# A nanobody interface on cytochrome C biogenesis protein

A glutamate projects from a helix of the target, cytochrome C biogenesis protein, and meets the backbone of the nanobody's CDR2 loop. Beside the helix lies a face of β-strands with aromatic and aliphatic side chains, where CDR1 and CDR3 rest. All structures and binding changes described here are computed predictions, not measurements.

Target sequence: MVFGAISFMQNNIAYVSAKAAEQTTRTVQVKGSWVKDMKTFYDPNTNTFHFYMMDDQKTILPVVLAGAKPNNFEIANDVVAKGRYEDGAFQASEVLTKCPSKYQSKTGPQASTQQASSSYN

Starting nanobody: EVQLVESGGGVVQPGGSLRLSCAASGFEFDYYLSAWYRQAAGIERELIASIAPAGGTRYVDSVKGRFTISRDNSENTMYLQMNSLRAEDTGLYYCARAEPFTTRYAYWGQGTLVTVSS

Predicted complex (target, then binder):
């Protein structure tokens, strides 16, 4: 996956750093890892899962994911959050998780909350 | 306990510069949205600049190009460099931290006074 890549004929969403995501309101993707030392929580009133991620520049991005905690979230090496920065956090419609090492599960474009984690087994 | 302590305010002539500091304890700036607000006499506090966890910055139009928000994570301190100061910049300057995942600023310092007059 390419950092800062421009969408082309398939309307691919660009990958950006956490800092760039905080400076735009466009829909983007941020790749990084879950910050295990920070609390996560699920808000049942809004049906959202809240967590922190760290991008490859070691900067922190607060994420609000629509839906529940993804499967395999706590064991994933990498996460990719798709969404936009709004109201003090990255509002993600999808989070994809990737299992350790070179092992990689297939993932579908409609996999968002629950399905995203199972796709990475 | 979250605490924020501002310093660096003072009296300066128009066109002058000041650098404000906000020392934080009980949290680290790289995990929370933080901001500078100012309050002129008889007016509600207004947001003037913010810095997000990854370092993304935003400014209101009236200070763009004159003020710079920054931070030093090793000192756990946020700064506001104010240049080309004008009389309308006079007021109490507060640093603030938002609740996680929101723009609701719930933690505030005591304020530091900036007076721009000749």
């Amino acid at each position: 996956m390419v950092f800062g890549a421009i969408s082309f004929m398939q309307n691919n969403i660009a990958y950006v750093s956490a800092k760039a995501a905080e400076q735009t309101t466009r829909t983007v993707q941020v790749k990084g890892s879950w910050v295990k030392d920070m609390k996560t929580f699920y808000d049942p009133n809004t049906n959202t899962f809240h967590f922190y991620m760290m991008d490859d520049q070691k900067t922190i991005l607060p994420v609000v994911l629509a839906g529940a905690k993804p499967n395999n979230f706590e064991i994933a090496n990498d996460v990719v959050a798709k969404g936009r920065y709004e109201d003090g956090a990255f509002q993600a419609s999808e989070v994809l998780t990737k299992c350790p090492s070179k092992y990689q599960s297939k993932t579908g474009p409609q996999a968002s909350t629950q399905q995203a984690s199972s796709s990475y087994n | 306990e979250v605490q924020l302590v501002e310093s660096g305010g003072g009296v300066v002539q128009p066109g002058g510069s000041l650098r404000l500091s906000c020392a934080a304890s009980g949290f680290e700036f790289d995990y929370y949205l933080s901001a500078w607000y100012r309050q002129a006499a008889g007016i509600e506090r207004e947001l003037i600049a913010s810095i997000a966890p990854a370092g993304g910055t935003r400014y209101v139009d009236s200070v763009k190009g004159r003020f710079t928000i920054s931070r030093d994570n090793s000192e756990n301190t946020m700064y506001l460099q104010m240049n080309s100061l004008r009389a309308e910049d006079t007021g109490l300057y507060y640093c603030a931290r938002a609740e996680p995942f929101t723009t609701r600023y719930a933690y505030w310092g005591q304020g530091t006074l900036v007076t721009v007059s000749s």

Residues are numbered sequentially along each chain, not by an antibody scheme. The helix glutamate is target Glu22. Each trial makes one substitution in the baseline, which is the best design up to that point.

## The CDR3 rim and CDR2 against the helix

Trial 1 makes T102S in CDR3, where binder Thr102 only grazes the target loop residues Asp87 and Gly88. The variant is predicted to be about equivalent to the baseline, which stays as it is. Ser102 brushes the same residues. Serine keeps the hydroxyl of threonine and lacks its methyl group, so the methyl appears to contribute little.

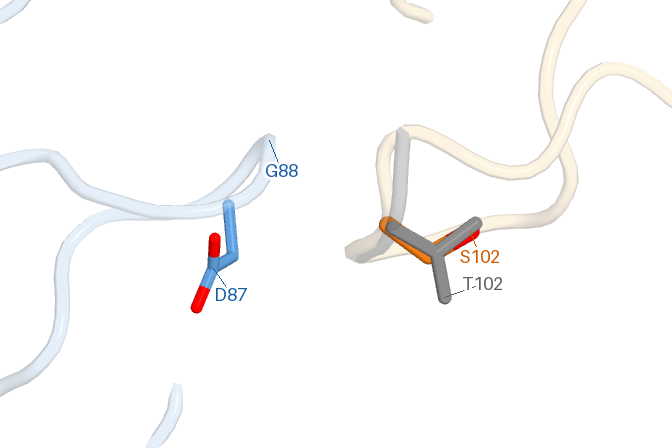
T102S beside target Asp87 and Gly88, with the old side chain in gray, the new one in orange and target residues in blue. Only one of the repeated predictions is pictured each time, with dashes for its possible hydrogen bonds; the text counts only contacts that most of the models share.

Trial 2 makes A54D in CDR2. Binder Ala54 lies against target Ala18 and Lys19, and its backbone hydrogen-bonds to target Glu22 and to the backbone of target Ile60. Predicted binding after the substitution is reduced, and alanine stays. The variant has no reliable modelled pose. A plausible reading is that aspartate crowds the helix while bringing a negative charge close to Glu22.

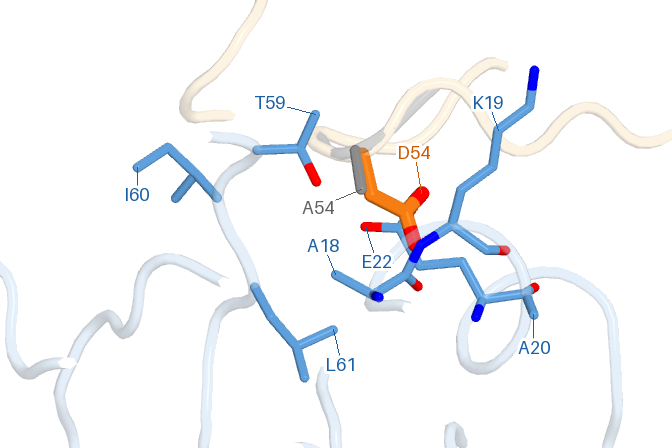
A54D laid onto the earlier design's pose, among target residues including Ala18, Lys19, Glu22 and Ile60.

Trial 3 makes A54Q, replacing the same alanine against target Ala18 and Lys19 with a longer, neutral side chain. The complex is expected to form less readily, and the baseline is unchanged. The placement of this variant is also uncertain. Because glutamine carries no charge, lack of room is a likelier common explanation than repulsion alone.

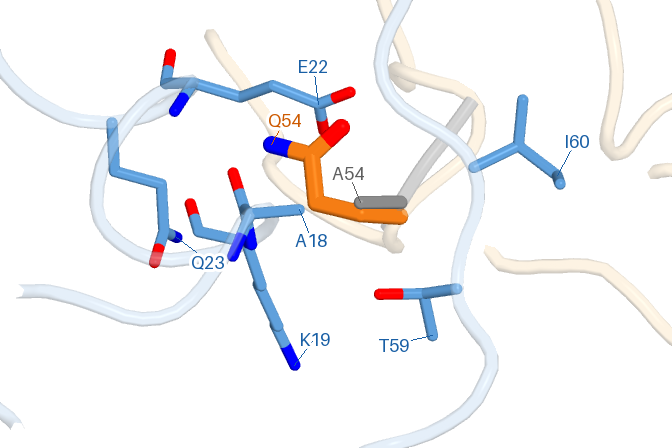
A54Q superimposed on the earlier design's pose, with target Ala18, Lys19, Glu22, Gln23, Thr59 and Ile60.

Trial 4 makes G56S, further along CDR2. Binder Gly56 meets the target only through a backbone hydrogen bond to Glu22. Predicted binding rises, and G56S enters the baseline. Ser56 keeps that bond, packs against Glu22, and adds side-chain hydrogen bonds to Glu22 and to the backbone of target Lys19. Neighbouring binder Gly55 loses its own backbone bond to Glu22. The exchange probably pays because a small hydroxyl can reach polar groups on the helix without needing much space.

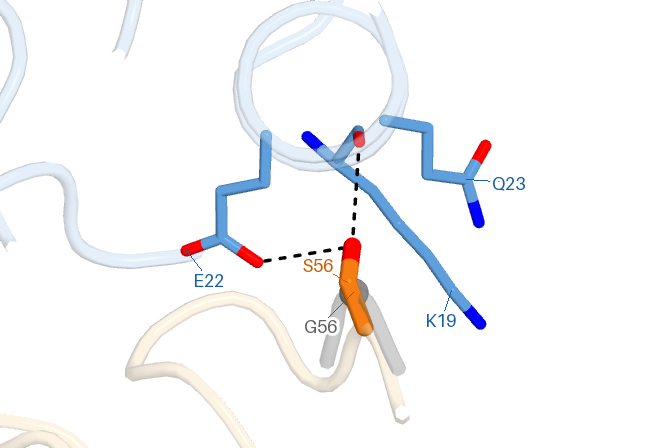
G56S next to target Lys19, Glu22 and Gln23.

## The strand face and the CDR2 turn

Trial 5 makes F101N in CDR3. Binder Phe101 sits on the target's strands, among Phe41, His50, Phe51, Tyr52, Pro62, Val63, Val64 and Ala89. Against the baseline, the variant is predicted to be far worse, and it is dropped. No dependable pose emerges. Asparagine is small and polar, so it probably cannot cover this largely nonpolar patch, and burying its amide would mean giving up hydrogen bonds to water.

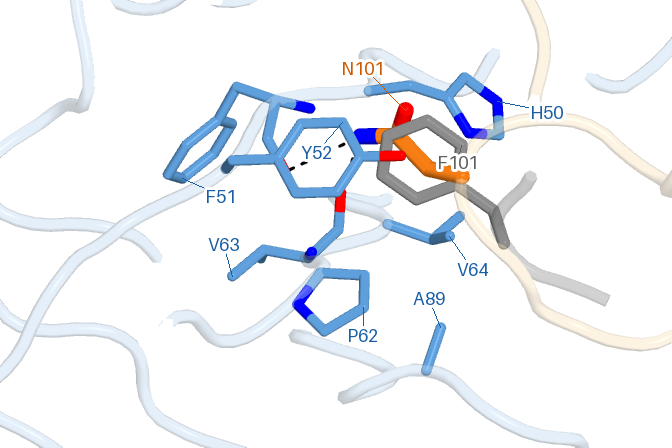
F101N with target His50, Phe51, Tyr52, Pro62, Val63, Val64 and Ala89.

Trial 6 makes A54D on the baseline that now carries Ser56. Here binder Ala54 touches target Ala18, Lys19 and Glu22, with a backbone hydrogen bond to Glu22. Modelled binding after the substitution is sharply reduced, so alanine remains. The variant again cannot be placed with confidence. The hydrogen bonds from Ser56 evidently do not make up for a larger, acidic residue this close to the helix.

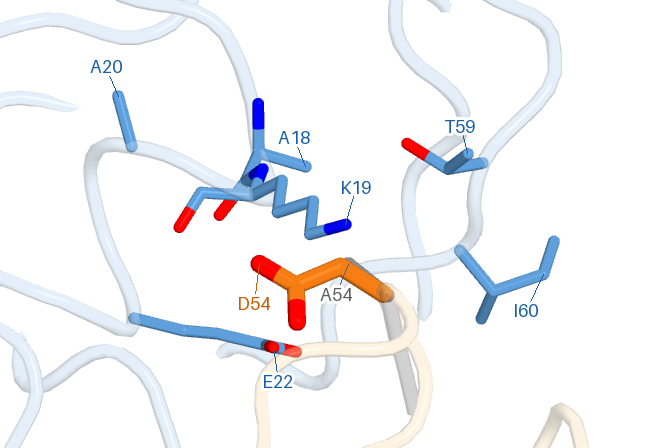
A54D laid onto the earlier design's pose, near target Ala18, Lys19, Ala20, Glu22, Thr59 and Ile60.

Trial 7 makes Y31W in CDR1. Binder Tyr31 rests on target Met38, Tyr52 and Ile60, and its backbone hydrogen-bonds to that target tyrosine. With tryptophan, the complex is predicted to form much less readily, and Tyr31 is retained. There is no trustworthy pose from which to read new contacts. Being aromatic is apparently not enough, and the wider indole may not fit where the tyrosine ring does.

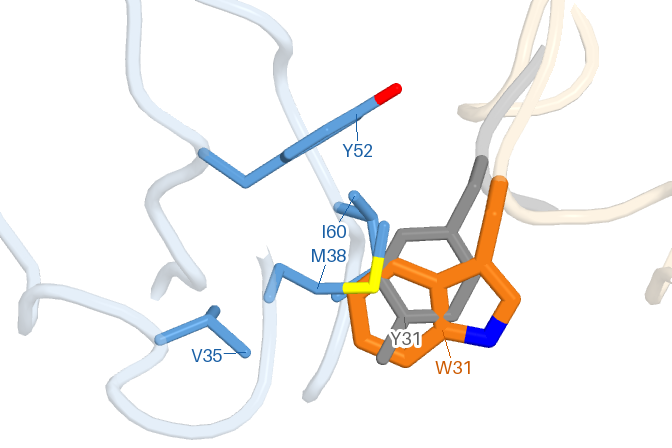
Y31W among target Val35, Met38, Tyr52 and Ile60.

Trial 8 makes F101Q, replacing the binder ring that spans the target strands around His50 and Pro62. Expected binding drops steeply, and the baseline keeps phenylalanine. The modelled complex has no well-defined arrangement. Glutamine reaches further than asparagine, but it likely shares the drawback of offering a polar amide to a hydrophobic surface.

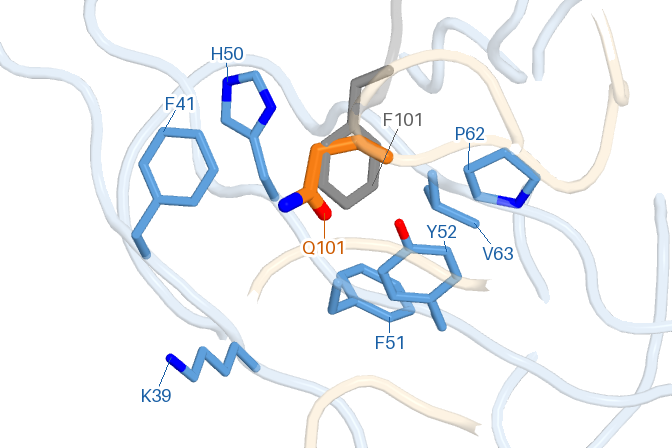
F101Q with target residues including Phe41, His50, Phe51, Tyr52 and Pro62.

## The strand face and the edges of the site

Trial 9 makes D30E in CDR1, where binder Asp30 scarcely reaches target Ile60. The variant is predicted to be better than the baseline, and D30E is carried forward. Glu30 packs against Ile60. It has the same charge as aspartate and an extra methylene, which may let it sit more comfortably at this edge. The added contact is modest, however, and may not be the cause of the gain.

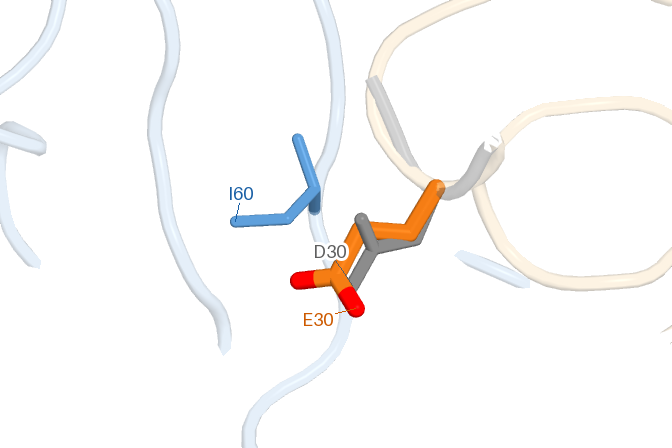
D30E beside target Ile60.

Trial 10 makes T102I, at the binder threonine that skims target Asp87 and Gly88. Computed binding after the substitution is greatly reduced, and threonine stays. The variant lacks a reliable pose, and such light original contacts do not explain so large a loss. Since serine is tolerated, the position may need a small hydroxyl-bearing residue, either to sit beside the polar target loop or to maintain the shape of CDR3.

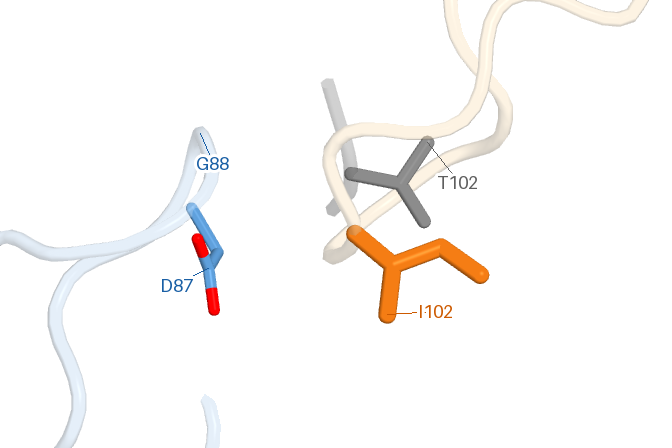
T102I next to target Asp87 and Gly88.

Trial 11 makes F101L, putting a branched aliphatic side chain where the binder ring meets target His50, Tyr52, Pro62 and their neighbours. The complex is expected to form far less readily, and the substitution is set aside. No convincing pose is found. Leucine is nonpolar, so the result suggests that the patch needs the size or flatness of the ring as well as its hydrophobicity.

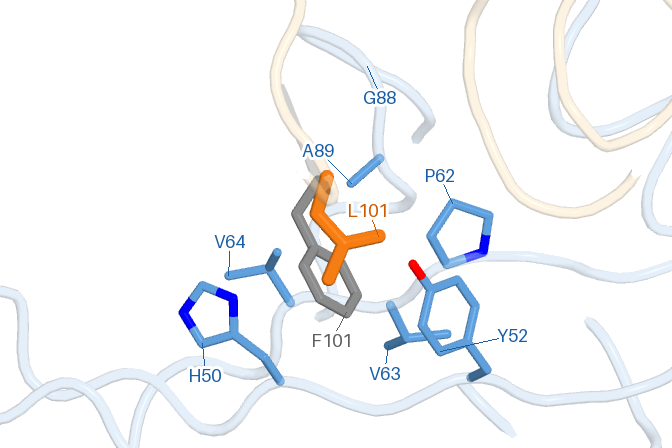
F101L overlaid on the earlier design's pose, with target residues including His50, Tyr52, Pro62, Val64 and Ala89.

Trial 12 makes R58K in CDR2. Binder Arg58 donates a hydrogen bond to the backbone of target Glu22. With lysine, predicted binding rises, and R58K joins the baseline. Lys58 makes no persistent contact with the target, so the contacts do not account for the improvement. A hydrogen bond seen in a model is not always one that a design needs to keep.

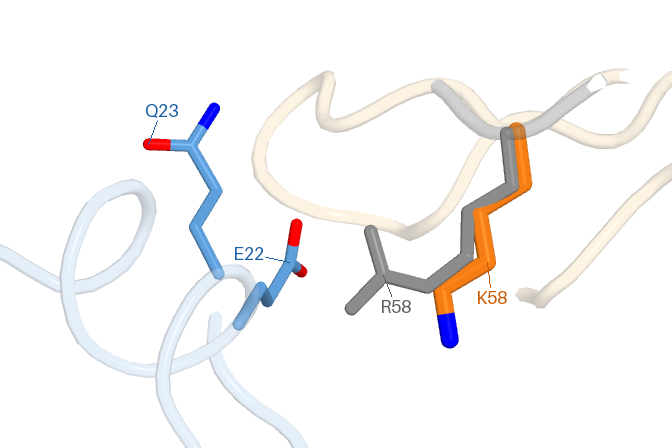
R58K near target Glu22 and Gln23.

## CDR1 around target Met38 and Ile60

Trial 13 makes Y31R, at the binder tyrosine lying across target Met38, Tyr52 and Ile60. The variant is predicted to be far worse than the baseline and is not kept. Arg31 forms a salt bridge with target Asp37 and still touches Met38, but its contacts with target Tyr52 and Ile60 are gone. Elsewhere, binder Glu30 leaves Ile60, while binder Thr103 gains a backbone-to-backbone hydrogen bond with target Asp87. The new polar interactions seem a poor trade for the ring's packing, perhaps because water competes for them at the surface.

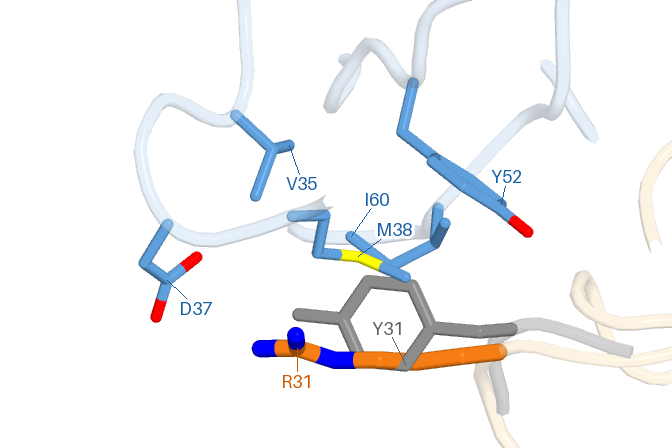
Y31R with target Val35, Asp37, Met38, Tyr52 and Ile60.

Trial 14 makes E30W, where binder Glu30 leans on target Ile60. Predicted binding after the substitution is essentially unchanged, and the baseline keeps glutamate. Trp30 makes only glancing contact with Ile60. A bulky, neutral residue does about as well as an acidic one, which suggests that there is spare room here and that neither the charge nor close packing on Ile60 is essential. The gain from D30E may owe as much to removing aspartate as to adding glutamate.

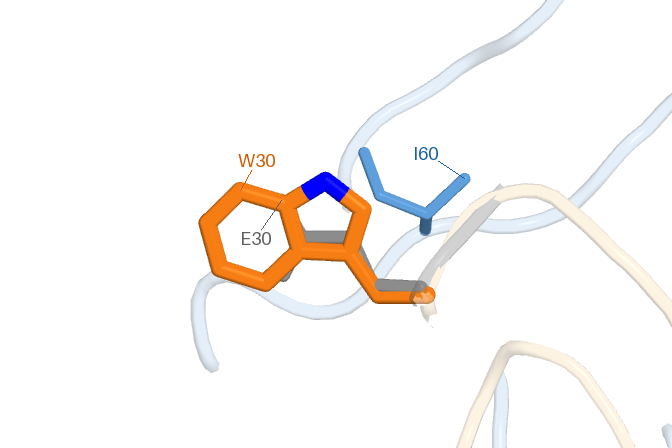
E30W beside target Ile60.

Trial 15 makes Y31V, shortening the binder side chain that covers target Met38, Tyr52 and Ile60. The complex is predicted to form much less readily, so tyrosine stays. Val31 still touches Met38 and Ile60, but it neither packs on target Tyr52 nor makes the backbone hydrogen bond to it. Binder Glu30 also loses Ile60, and binder Ser56 loses its bond to the backbone of target Lys19, hinting at a shift beyond CDR1. Arginine and valine both give up target Tyr52, so that contact is probably an important part of what Tyr31 provides.

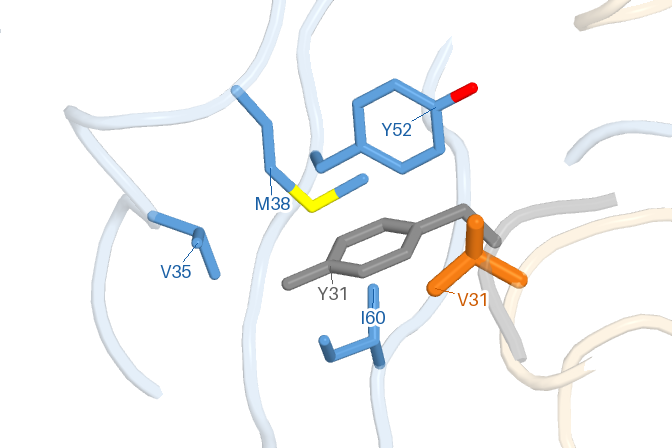
Y31V among target Val35, Met38, Tyr52 and Ile60.

## CDR3 on the strands and CDR2 beside target Glu22

Trial 16 makes F101M, at the binder ring whose partners on the strand face include target Phe41, Tyr52 and Val63. Modelled binding drops sharply, and phenylalanine is retained. Met101 occupies the same patch, touching target His50, Phe51, Tyr52, Pro62, Val64 and Ala89, but it misses Phe41 and Val63. A flexible thioether chain probably fills the site less completely than a rigid ring, and it gives up more freedom of motion on binding.

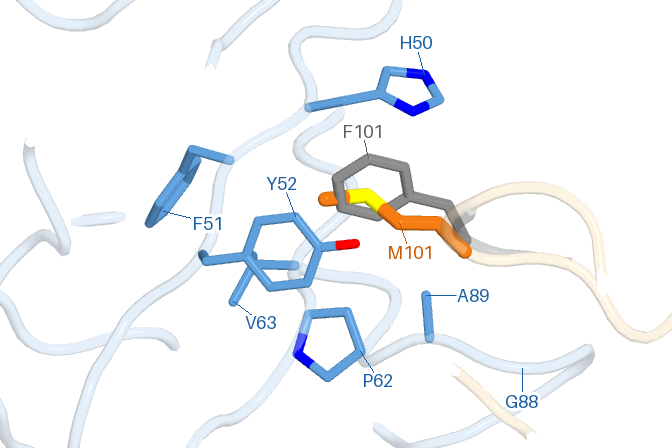
F101M with target residues including His50, Phe51, Tyr52, Pro62, Val63 and Ala89.

Trial 17 makes A52Y in CDR2, where binder Ala52 packs against target Glu22. The variant is predicted to be better than the baseline, and A52Y is carried forward. The new binder Tyr52, distinct from the target residue of the same name, keeps the Glu22 contact and extends to target Tyr85. Binder Ser56 also gains a hydrogen bond to target Gln23. The ring likely fills space between helix and strand that alanine leaves empty, and it may help settle CDR2 against the helix.

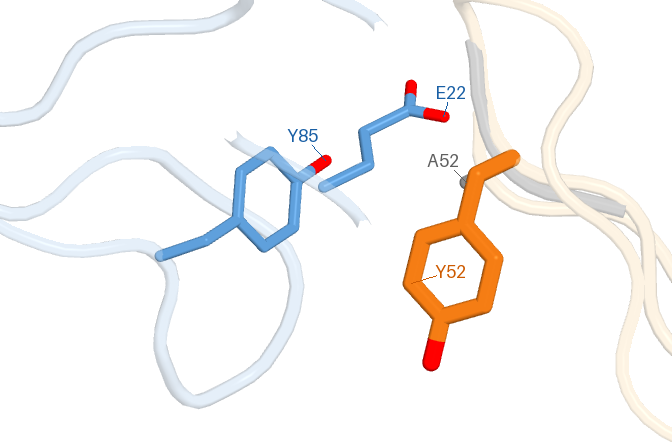
A52Y with target Glu22 and Tyr85.

Trial 18 makes F101V, placing a short, β-branched residue where the binder ring contacts target Phe41, His50, Pro62 and the surrounding strand residues. Expected binding after the substitution is greatly reduced, and the baseline stands. The variant's position on the target is unresolved. Valine is presumably too short to span the patch, in line with the results for leucine and methionine.

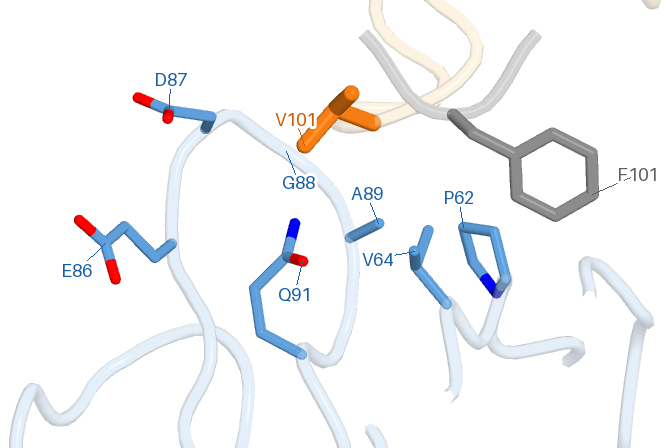
F101V near target residues including Pro62, Val64, Asp87, Gly88 and Ala89.

Trial 19 makes A54E. In this baseline, binder Ala54 is surrounded by target Ala18, Lys19, Glu22 and Thr59, and its backbone still bonds to Glu22. The complex is predicted to form far less readily, and alanine is kept. No reliable pose is available. Glutamate could in principle pair with Lys19, but as with aspartate and glutamine, the space is probably too tight, and repulsion from Glu22 may add to the cost.

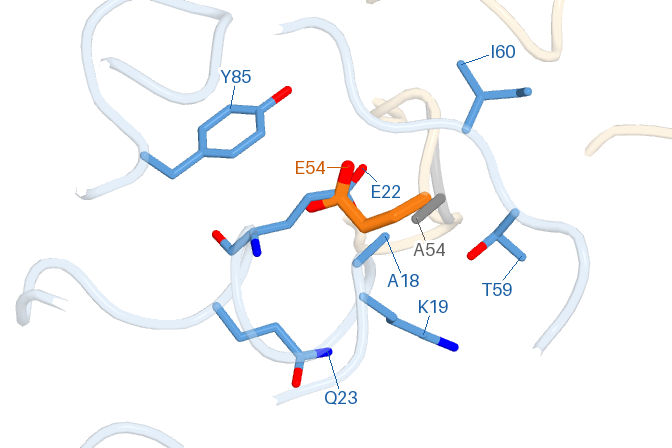
A54E laid onto the earlier design's pose, among target residues including Ala18, Lys19, Glu22 and Thr59.

## The whole interface

The best design in the series is the one from trial 17, which carries D30E, A52Y, G56S and R58K. It is predicted to bind far better than the starting nanobody, and its interface is modelled with confidence.

Final nanobody: EVQLVESGGGVVQPGGSLRLSCAASGFEFEYYLSAWYRQAAGIERELIASIYPAGSTKYVDSVKGRFTISRDNSENTMYLQMNSLRAEDTGLYYCARAEPFTTRYAYWGQGTLVTVSS

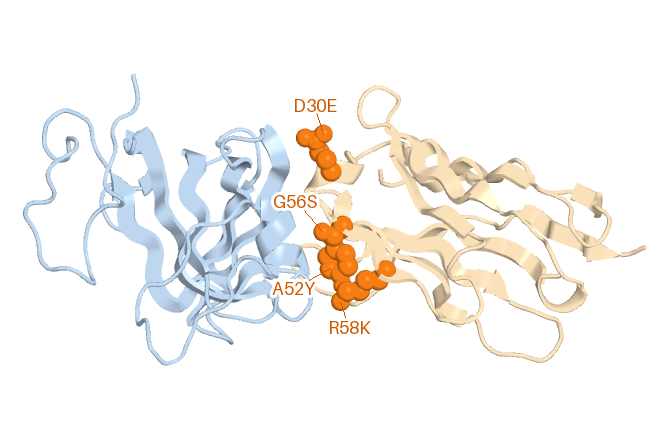
The whole final complex, with the target in pale blue, the binder in pale orange and the side chains that differ from the start as orange spheres.

On the strand face, the predictions favor aromatic residues of a particular shape. Binder position 101 needs phenylalanine to cover the patch around target Phe41, His50, Tyr52 and Pro62. Binder position 31 needs tyrosine against target Met38, Tyr52 and Ile60. Every replacement tried at either position brings a large predicted loss. Binder Pro53 on target Pro62 and binder Thr103 on target Asp87 also belong to the interface, although no trial varies them.

Along the helix, the predictions favor a CDR2 fitted closely around target Glu22. That means alanine in the confined space at binder position 54, serine at 56 to hydrogen-bond with target Glu22 and Gln23, and tyrosine at 52 to reach target Tyr85. At the binder's edges, lysine is preferred to arginine at 58, glutamate or tryptophan serves at 30, and threonine or serine serves at 102.

The predictions argue against amides or aliphatic chains at binder position 101, against tryptophan, arginine or valine at 31, against larger polar or acidic residues at 54, and against isoleucine at 102. They favor keeping Tyr31, Ala54 and Phe101 in place and adjusting the CDR1 and CDR2 positions around them.